# Minibinder design against an Rrf2 family transcriptional regulator

Target, an Rrf2 family transcriptional regulator from Balneolaceae: MLLSKTCIYGLRASVLLAAKQGTEYVTIRELSDELGISFHFLTKVLQKLTKSELLISYKGPNGGVKLAKNAAAITFMDVVISIDGDSIVHECALGLPGCGILKPCPLHSQWSGLKENILTMMTTISLADLAGNHDDIYMLFQEAKKLDMD

Starting binder: SVRRFVRRILRSKNPYRKFLFFLDRDFWRRIIRRGDREALRELRRYFRDRGLLPFFEFLERRARR

Here is the predicted structure of the unmutated complex.
Amino acid sequence: MLLSKTCIYGLRASVLLAAKQGTEYVTIRELSDELGISFHFLTKVLQKLTKSELLISYKGPNGGVKLAKNAAAITFMDVVISIDGDSIVHECALGLPGCGILKPCPLHSQWSGLKENILTMMTTISLADLAGNHDDIYMLFQEAKKLDMD
Amino acid sequence: SVRRFVRRILRSKNPYRKFLFFLDRDFWRRIIRRGDREALRELRRYFRDRGLLPFFEFLERRARR
Repeated sequence: MLLSKTCIYGLRASVLLAAKQGTEYVTIRELSDELGISFHFLTKVLQKLTKSELLISYKGPNGGVKLAKNAAAITFMDVVISIDGDSIVHECALGLPGCGILKPCPLHSQWSGLKENILTMMTTISLADLAGNHDDIYMLFQEAKKLDMD
Repeated sequence: SVRRFVRRILRSKNPYRKFLFFLDRDFWRRIIRRGDREALRELRRYFRDRGLLPFFEFLERRARR
């Protein structure tokens, strides 16, 4: 199965925080504006990440969220598990053929190998890798936001 | 446009970012619902060149639901 909407925006929010790589908190309003989603939906997304200790939050006029640890120490999979749980590991969350084994087919081994490759990628790619050093991730998400609104 | 956005993702120097969109159902639904055949052809070619054509067809089929 494809990733949930909550998970996708959790990943995008985490990548934006990684790109900002500062000691300063980022407000929920700023992230909401950059991602093009409602304040309330983003708050629920960020609460899941805070509960999993991937983010820390601060209340106050200049409050917000930031990464709880170095962006290089947080993997793509860490965020997925925080929001969607570990079902992607144990179930066919990506919707690949043959994962259910109720109807085995000649391609089952090929599809199992693909699943393993995708899971390996998710456990090795960090938020730092996704954010890059000087790539304009903000422009990429702004373009995605504009397409979502059209 | 969707076509220009797809090209930007596929040509990005950061090879990891495309997974933020390939695993996103709304990304696929947007391309399919807008009927951008050139964007779909570029995505199909990308996956085919990497031996992943069955995965592309699976993602496309799931998004049409």

All structures and outcomes here are model predictions, and none comes from an experiment.

## Candidate 1: Val2 to Ile, Phe19 to Tyr, Leu20 to Phe

Binding-wise, this variant is predicted to be impaired. In binder helix 2, Tyr19 keeps target Met121 but loses Phe76, perhaps because its hydroxyl suits that greasy surface poorly. Phe20 adds target Val15 and Ile2 settles against target Leu147, yet the starting design remains the baseline.

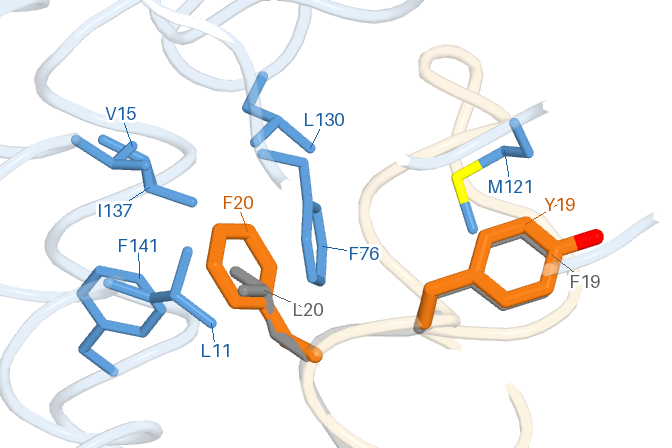
Leu20 to Phe and Phe19 to Tyr near target Leu11, Val15, Phe76 and Met121, with old side chains gray, new ones orange and target residues blue. Each close-up shows one of several predicted models, with close polar atoms joined by dashes; the description keeps to bonds found in a majority of the models.

## Candidate 2: Leu20 to Trp, Leu23 to Met, Arg62 to Met

With these changes, the binder is expected to bind much less tightly, and its placement is uncertain. Leu20 normally nestles among target Leu11, Leu130 and Phe141. Tryptophan may be too bulky there, though the other changes could contribute.

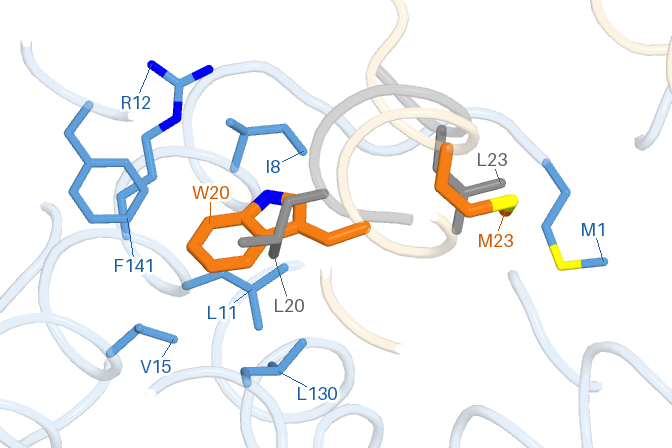
Leu20 to Trp and Leu23 to Met near target Met1, Leu11, Leu130 and Phe141.

## Candidate 3: Arg8 to Asn, Leu20 to Asn, Leu23 to Phe

These changes are expected to lower affinity sharply, and no reliable binding arrangement emerges. Asn8 removes the charge that paired with target Glu143, while Asn20 puts a polar amide at a hydrophobic position, plausibly a costly swap.

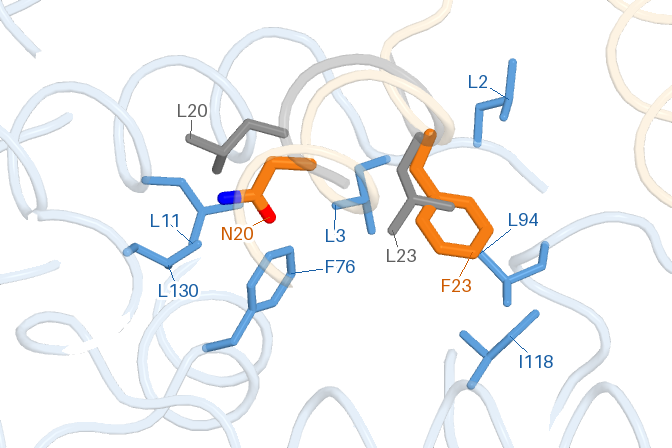
Leu23 to Phe and Leu20 to Asn, overlaid on the earlier design's pose, near target Leu3, Leu11, Phe76 and Leu130.

## Candidate 4: Leu23 to Met, Arg30 to Phe, Phe58 to Leu

Predicted binding is severely impaired. Met23 keeps the backbone hydrogen bond to target Leu3 and trades Phe76 for Ile118. In helix 3, Phe30 forfeits the salt bridge to target Asp148, and in helix 5, the smaller Leu58 lets go of target Trp111. These last losses may explain the drop.

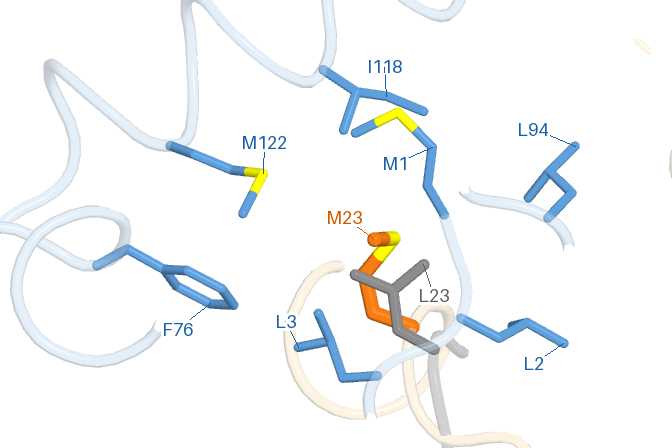
Leu23 to Met near target Leu3, Phe76 and Ile118.

## Candidate 5: Arg17 to Leu, Leu20 to Phe, Arg62 to Ile

The binder is expected to bind far less tightly. Leu17 retains target Ile137 and Leu140 but cannot make arginine's hydrogen bonds to the target backbone. Phe20 leaves target Leu130 and reaches Ile8, Arg12 and Phe76, suggesting the ring sits differently from leucine. Ile62 only grazes target Leu2.

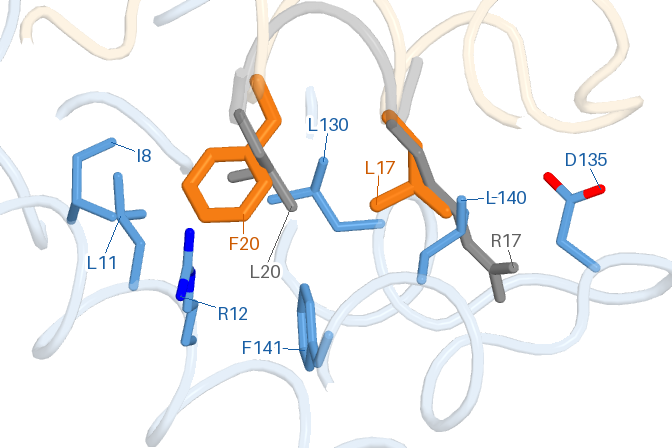
Arg17 to Leu and Leu20 to Phe near target Ile8, Leu11, Leu130 and Leu140.

## Candidate 6: Arg17 to Leu, Leu23 to Met, Arg62 to Gln

This combination is expected to raise affinity greatly and becomes the baseline. Leu17 lies against target Leu130, Asp136, Ile137 and Leu140, while binder Ser12 gains a hydrogen bond to Asp136. Met23 reaches target Ile118. Where Arg62 made only glancing contact, Gln62 hydrogen-bonds to the backbone of target Met1 and touches Leu2.

Leu17 and Met23 each appeared in poorer candidates, so their value may depend on the accompanying changes. None can be credited alone.

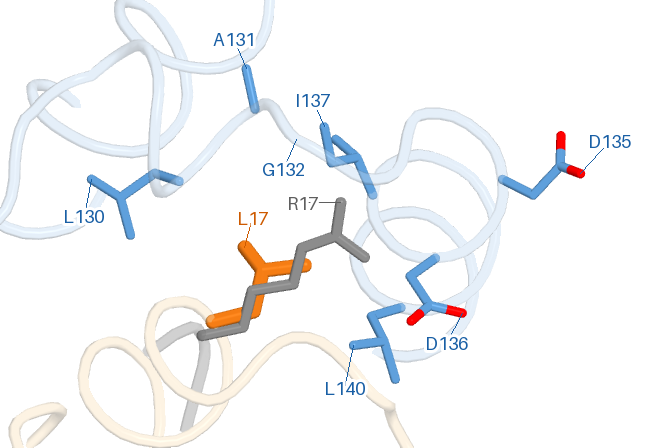
Arg17 to Leu near target Leu130, Asp136, Ile137 and Leu140.

## Candidate 7: Phe5 to Leu, Phe21 to Arg, Arg30 to Lys

Binding-wise, this variant is predicted to be badly impaired. Phe21 covered target Leu140 and Phe141, whereas Arg21 abandons them and brings positive charge near target Arg12, a likely penalty. Leu5 retains only target Leu147, and Lys30 keeps the Asp148 salt bridge but loses Leu147.

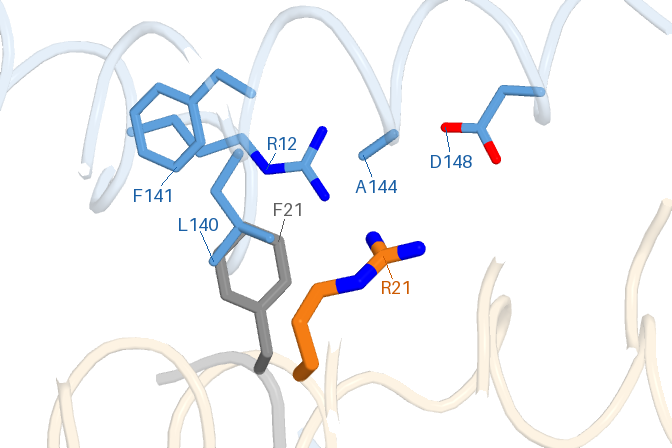
Phe21 to Arg near target Arg12, Leu140 and Phe141.

## Candidate 8: Phe5 to Ala, Leu20 to Tyr, Phe21 to Tyr

Much weaker binding is expected, with no dependable placement on the target. Ala5 removes the ring that lay along target Leu140 to Leu147. Both tyrosines bring hydroxyls to positions facing target Phe141, where hydrogen-bond partners may be scarce.

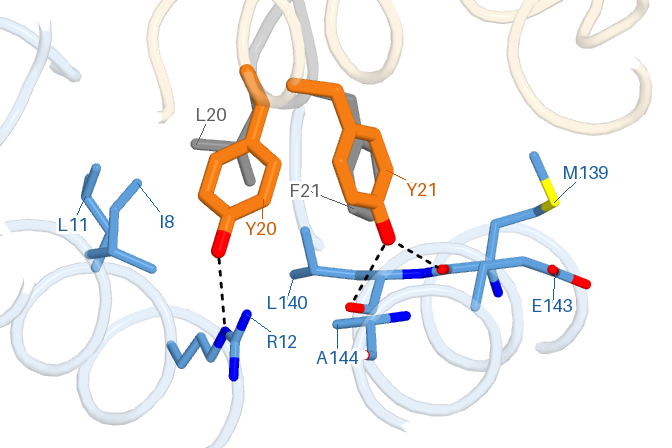
Leu20 to Tyr and Phe21 to Tyr near target Leu11, Arg12 and Leu140.

## Candidate 9: Leu20 to Ile, Met23 to Phe, Ala63 to Leu

These changes are expected to lower affinity substantially. Ile20 exchanges target Leu11, Phe76 and Phe141 for Leu130. Phe23 spreads onto target Phe76, Met121 and Met122, but binder Phe19 loses Phe76 and Met122, suggesting the rings compete for space. Leu63 makes no lasting contact.

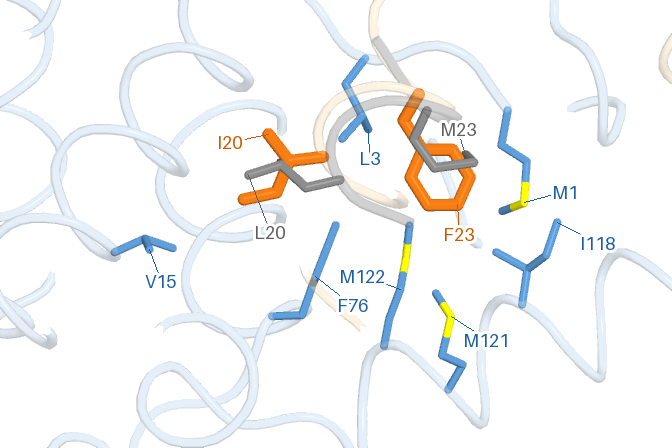
Met23 to Phe and Leu20 to Ile near target Leu3, Phe76, Met121 and Met122.

## Candidate 10: Phe19 to Leu, Arg30 to Asp, Arg61 to Gln

Modelled binding is heavily impaired. Leu19 holds target Phe76 but loses Met121, Met122 and Ile125, which the larger ring covered. Asp30 turns the salt bridge with target Asp148 into a probable repulsion. Position 61 has no stable target contact before or after.

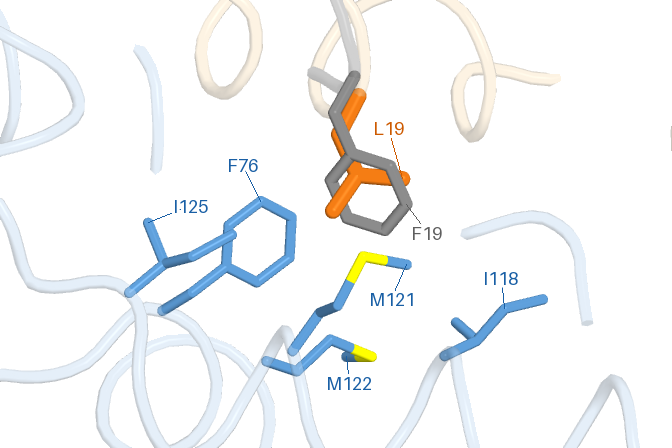
Phe19 to Leu near target Phe76, Met121, Met122 and Ile125.

## Candidate 11: Arg8 to His, Leu17 to Lys, Leu59 to Gln

The binder is expected to bind much less tightly, despite new polar contacts. His8 hydrogen-bonds to target Asp136 and Glu143, and Lys17 forms a salt bridge with Asp136. However, positions 14, 16 and 17 all lose contact with target Leu130, which may matter more. Gln59, like leucine, just brushes target Leu2.

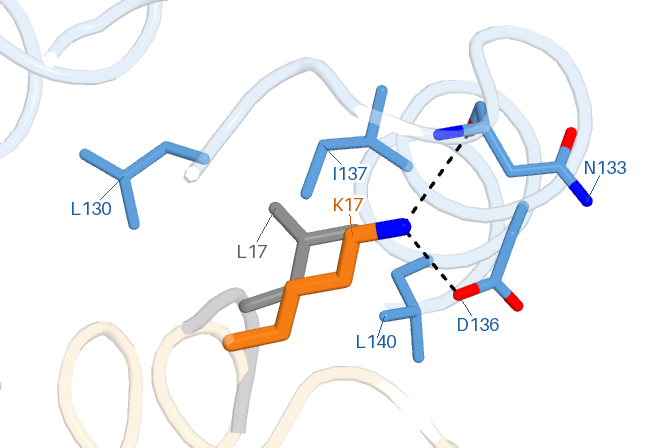
Leu17 to Lys near target Leu130, Asn133, Asp136 and Ile137.

## Candidate 12: Leu20 to Phe, Met23 to Leu, Arg25 to Asp

This set is expected to lower affinity markedly. Phe20 trades target Phe76 for Arg12, Leu23 loses target Ile118, and Asp25 gives up target Leu2. The backbone hydrogen bonds from positions 23 and 25 to target Leu3 both vanish, probably loosening the hold on the target's N-terminus.

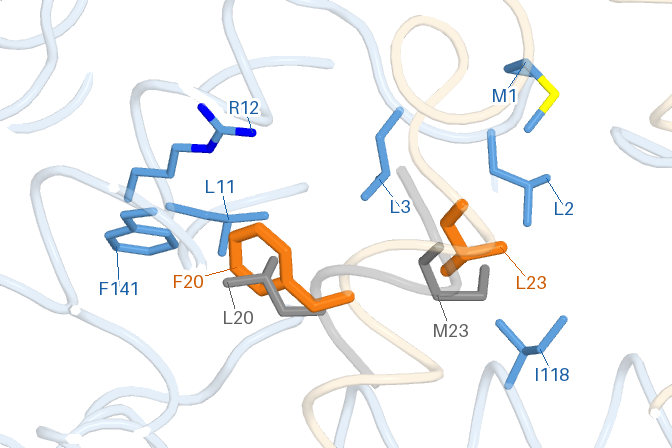
Leu20 to Phe and Met23 to Leu near target Leu3, Leu11, Arg12 and Ile118.

## Candidate 13: Val2 to Ile, Asp26 to Glu, Gln62 to Glu

Binding-wise, this variant is predicted to be essentially unchanged, and the baseline stays. Glu62 preserves glutamine's contacts with target Met1 and Leu2, though its charge sits near target Glu91. Ile2 rests on target Leu147, and Glu26 loses only a marginal contact with target Lys5.

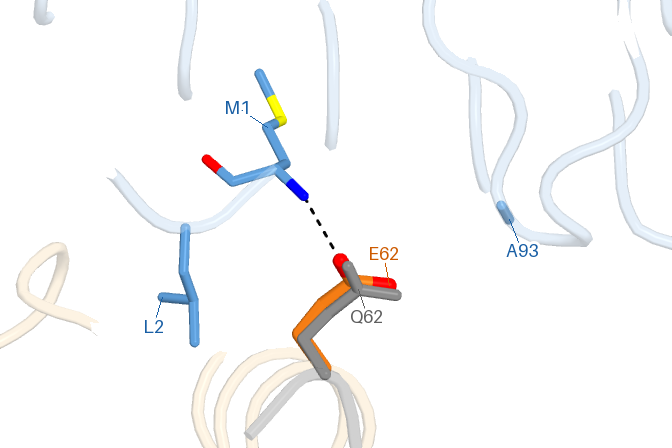
Gln62 to Glu near target Met1, Leu2 and Ala93.

## Candidate 14: Arg4 to Lys, Lys13 to Asp, Leu17 to Phe

Far weaker binding is expected. Phe17 gains target Phe141 but leaves Leu130 and Asp136, and binder Ser12 loses its hydrogen bond to Asp136. The ring may fit this site less well than leucine. Lys4 and Asp13 lose their predecessors' faint contacts with target Glu143 and Asp136, respectively.

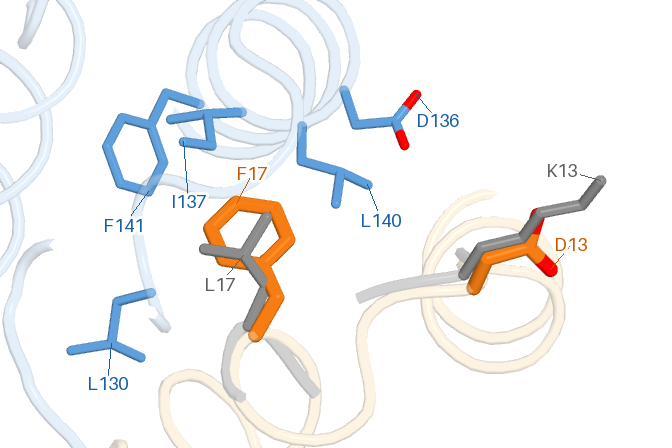
Leu17 to Phe and Lys13 to Asp near target Leu130, Asp136 and Phe141.

## Candidate 15: Ser1 to Asn, Tyr16 to Phe, Asp24 to Thr

These changes are expected to lower affinity steeply. Phe16 keeps tyrosine's contacts with target Ile125, Asp129 and Leu130, and Asn1 remains peripheral. The likelier cause is loop residue Thr24, which cannot form aspartate's salt bridge with target Arg12. Binder Ser12 and Asn14 also lose hydrogen bonds.

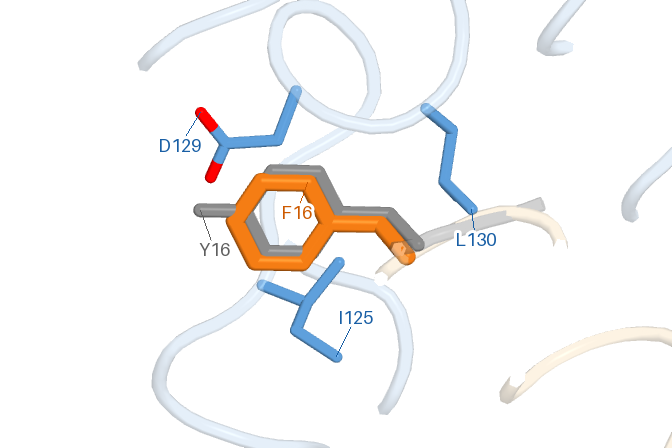
Tyr16 to Phe near target Ile125, Asp129 and Leu130.

## Candidate 16: Phe5 to Leu, Arg8 to Ala, Arg34 to Gln

Predicted binding is improved, and this candidate becomes the baseline. In helix 1, Leu5 keeps target Glu143, Ala144 and Leu147 but releases Leu140, while Ala8 only skims target Met139. Gln34 drops a salt bridge to target Asp150. Binder Phe21 regains target Ala144, although Arg4 now lies near the like-charged target Lys146. These contacts do not clearly explain the gain.

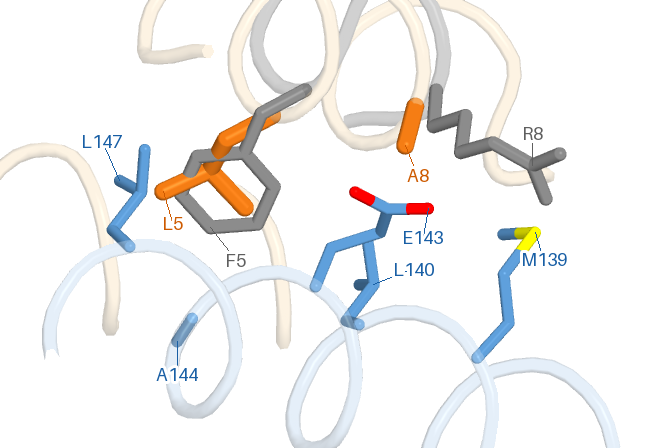
Phe5 to Leu and Arg8 to Ala near target Met139, Leu140, Glu143, Ala144 and Leu147.

## The resulting design

Candidate 16 is the best overall, with a confidently modelled interface and much stronger predicted binding than the start. It carries Leu17, Met23 and Gln62 from candidate 6, plus Leu5, Ala8 and Gln34.

Final binder: SVRRLVRAILRSKNPYLKFLFFMDRDFWRRIIRQGDREALRELRRYFRDRGLLPFFEFLERQARR

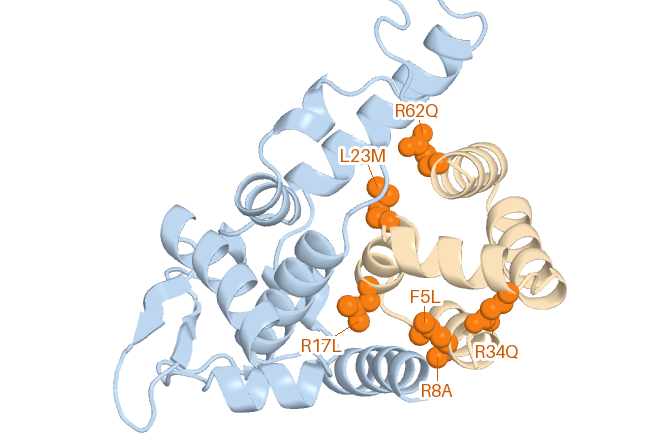
The final complex, with the target pale blue, the binder pale orange and side chains that differ from the start as orange spheres.

## What this target wants from a binder

Because changes came in groups, preferences at single positions are inferences. The predictions favor a hydrophobic face on binder helix 2: Leu17 against target Leu130 and Ile137, Phe19 against Phe76 and Met121, Leu20 against Leu11 and Phe141, Phe21 against Leu140, and flexible Met23 against Leu3 and Ile118. Binder Tyr16 extends this face to target Ile125, Leu5 covers target Leu147, and aromatic Phe55 and Phe58 meet the patch around target Trp111, Leu114 and Ile118.

Around this core, they favor acidic binder Asp24 opposite target Arg12, basic Arg30 opposite target Asp148, and hydrogen bonds from binder Ser12 and Asn14 to the target's Asp129 to Asp136 stretch. At the target's N-terminus, they favor backbone pairing with Leu3 and a hydrogen-bonding side chain such as Gln62. Binder positions 8 and 34 can do without arginine.

The predictions argue against replacing binder Leu20, since larger, polar and beta-branched substitutes all appear only in poorer candidates. They also disfavor hydroxyls at 19 and 21, a smaller residue at 19, rings at 17 and 23, positive charge at 21 and negative charge at 30.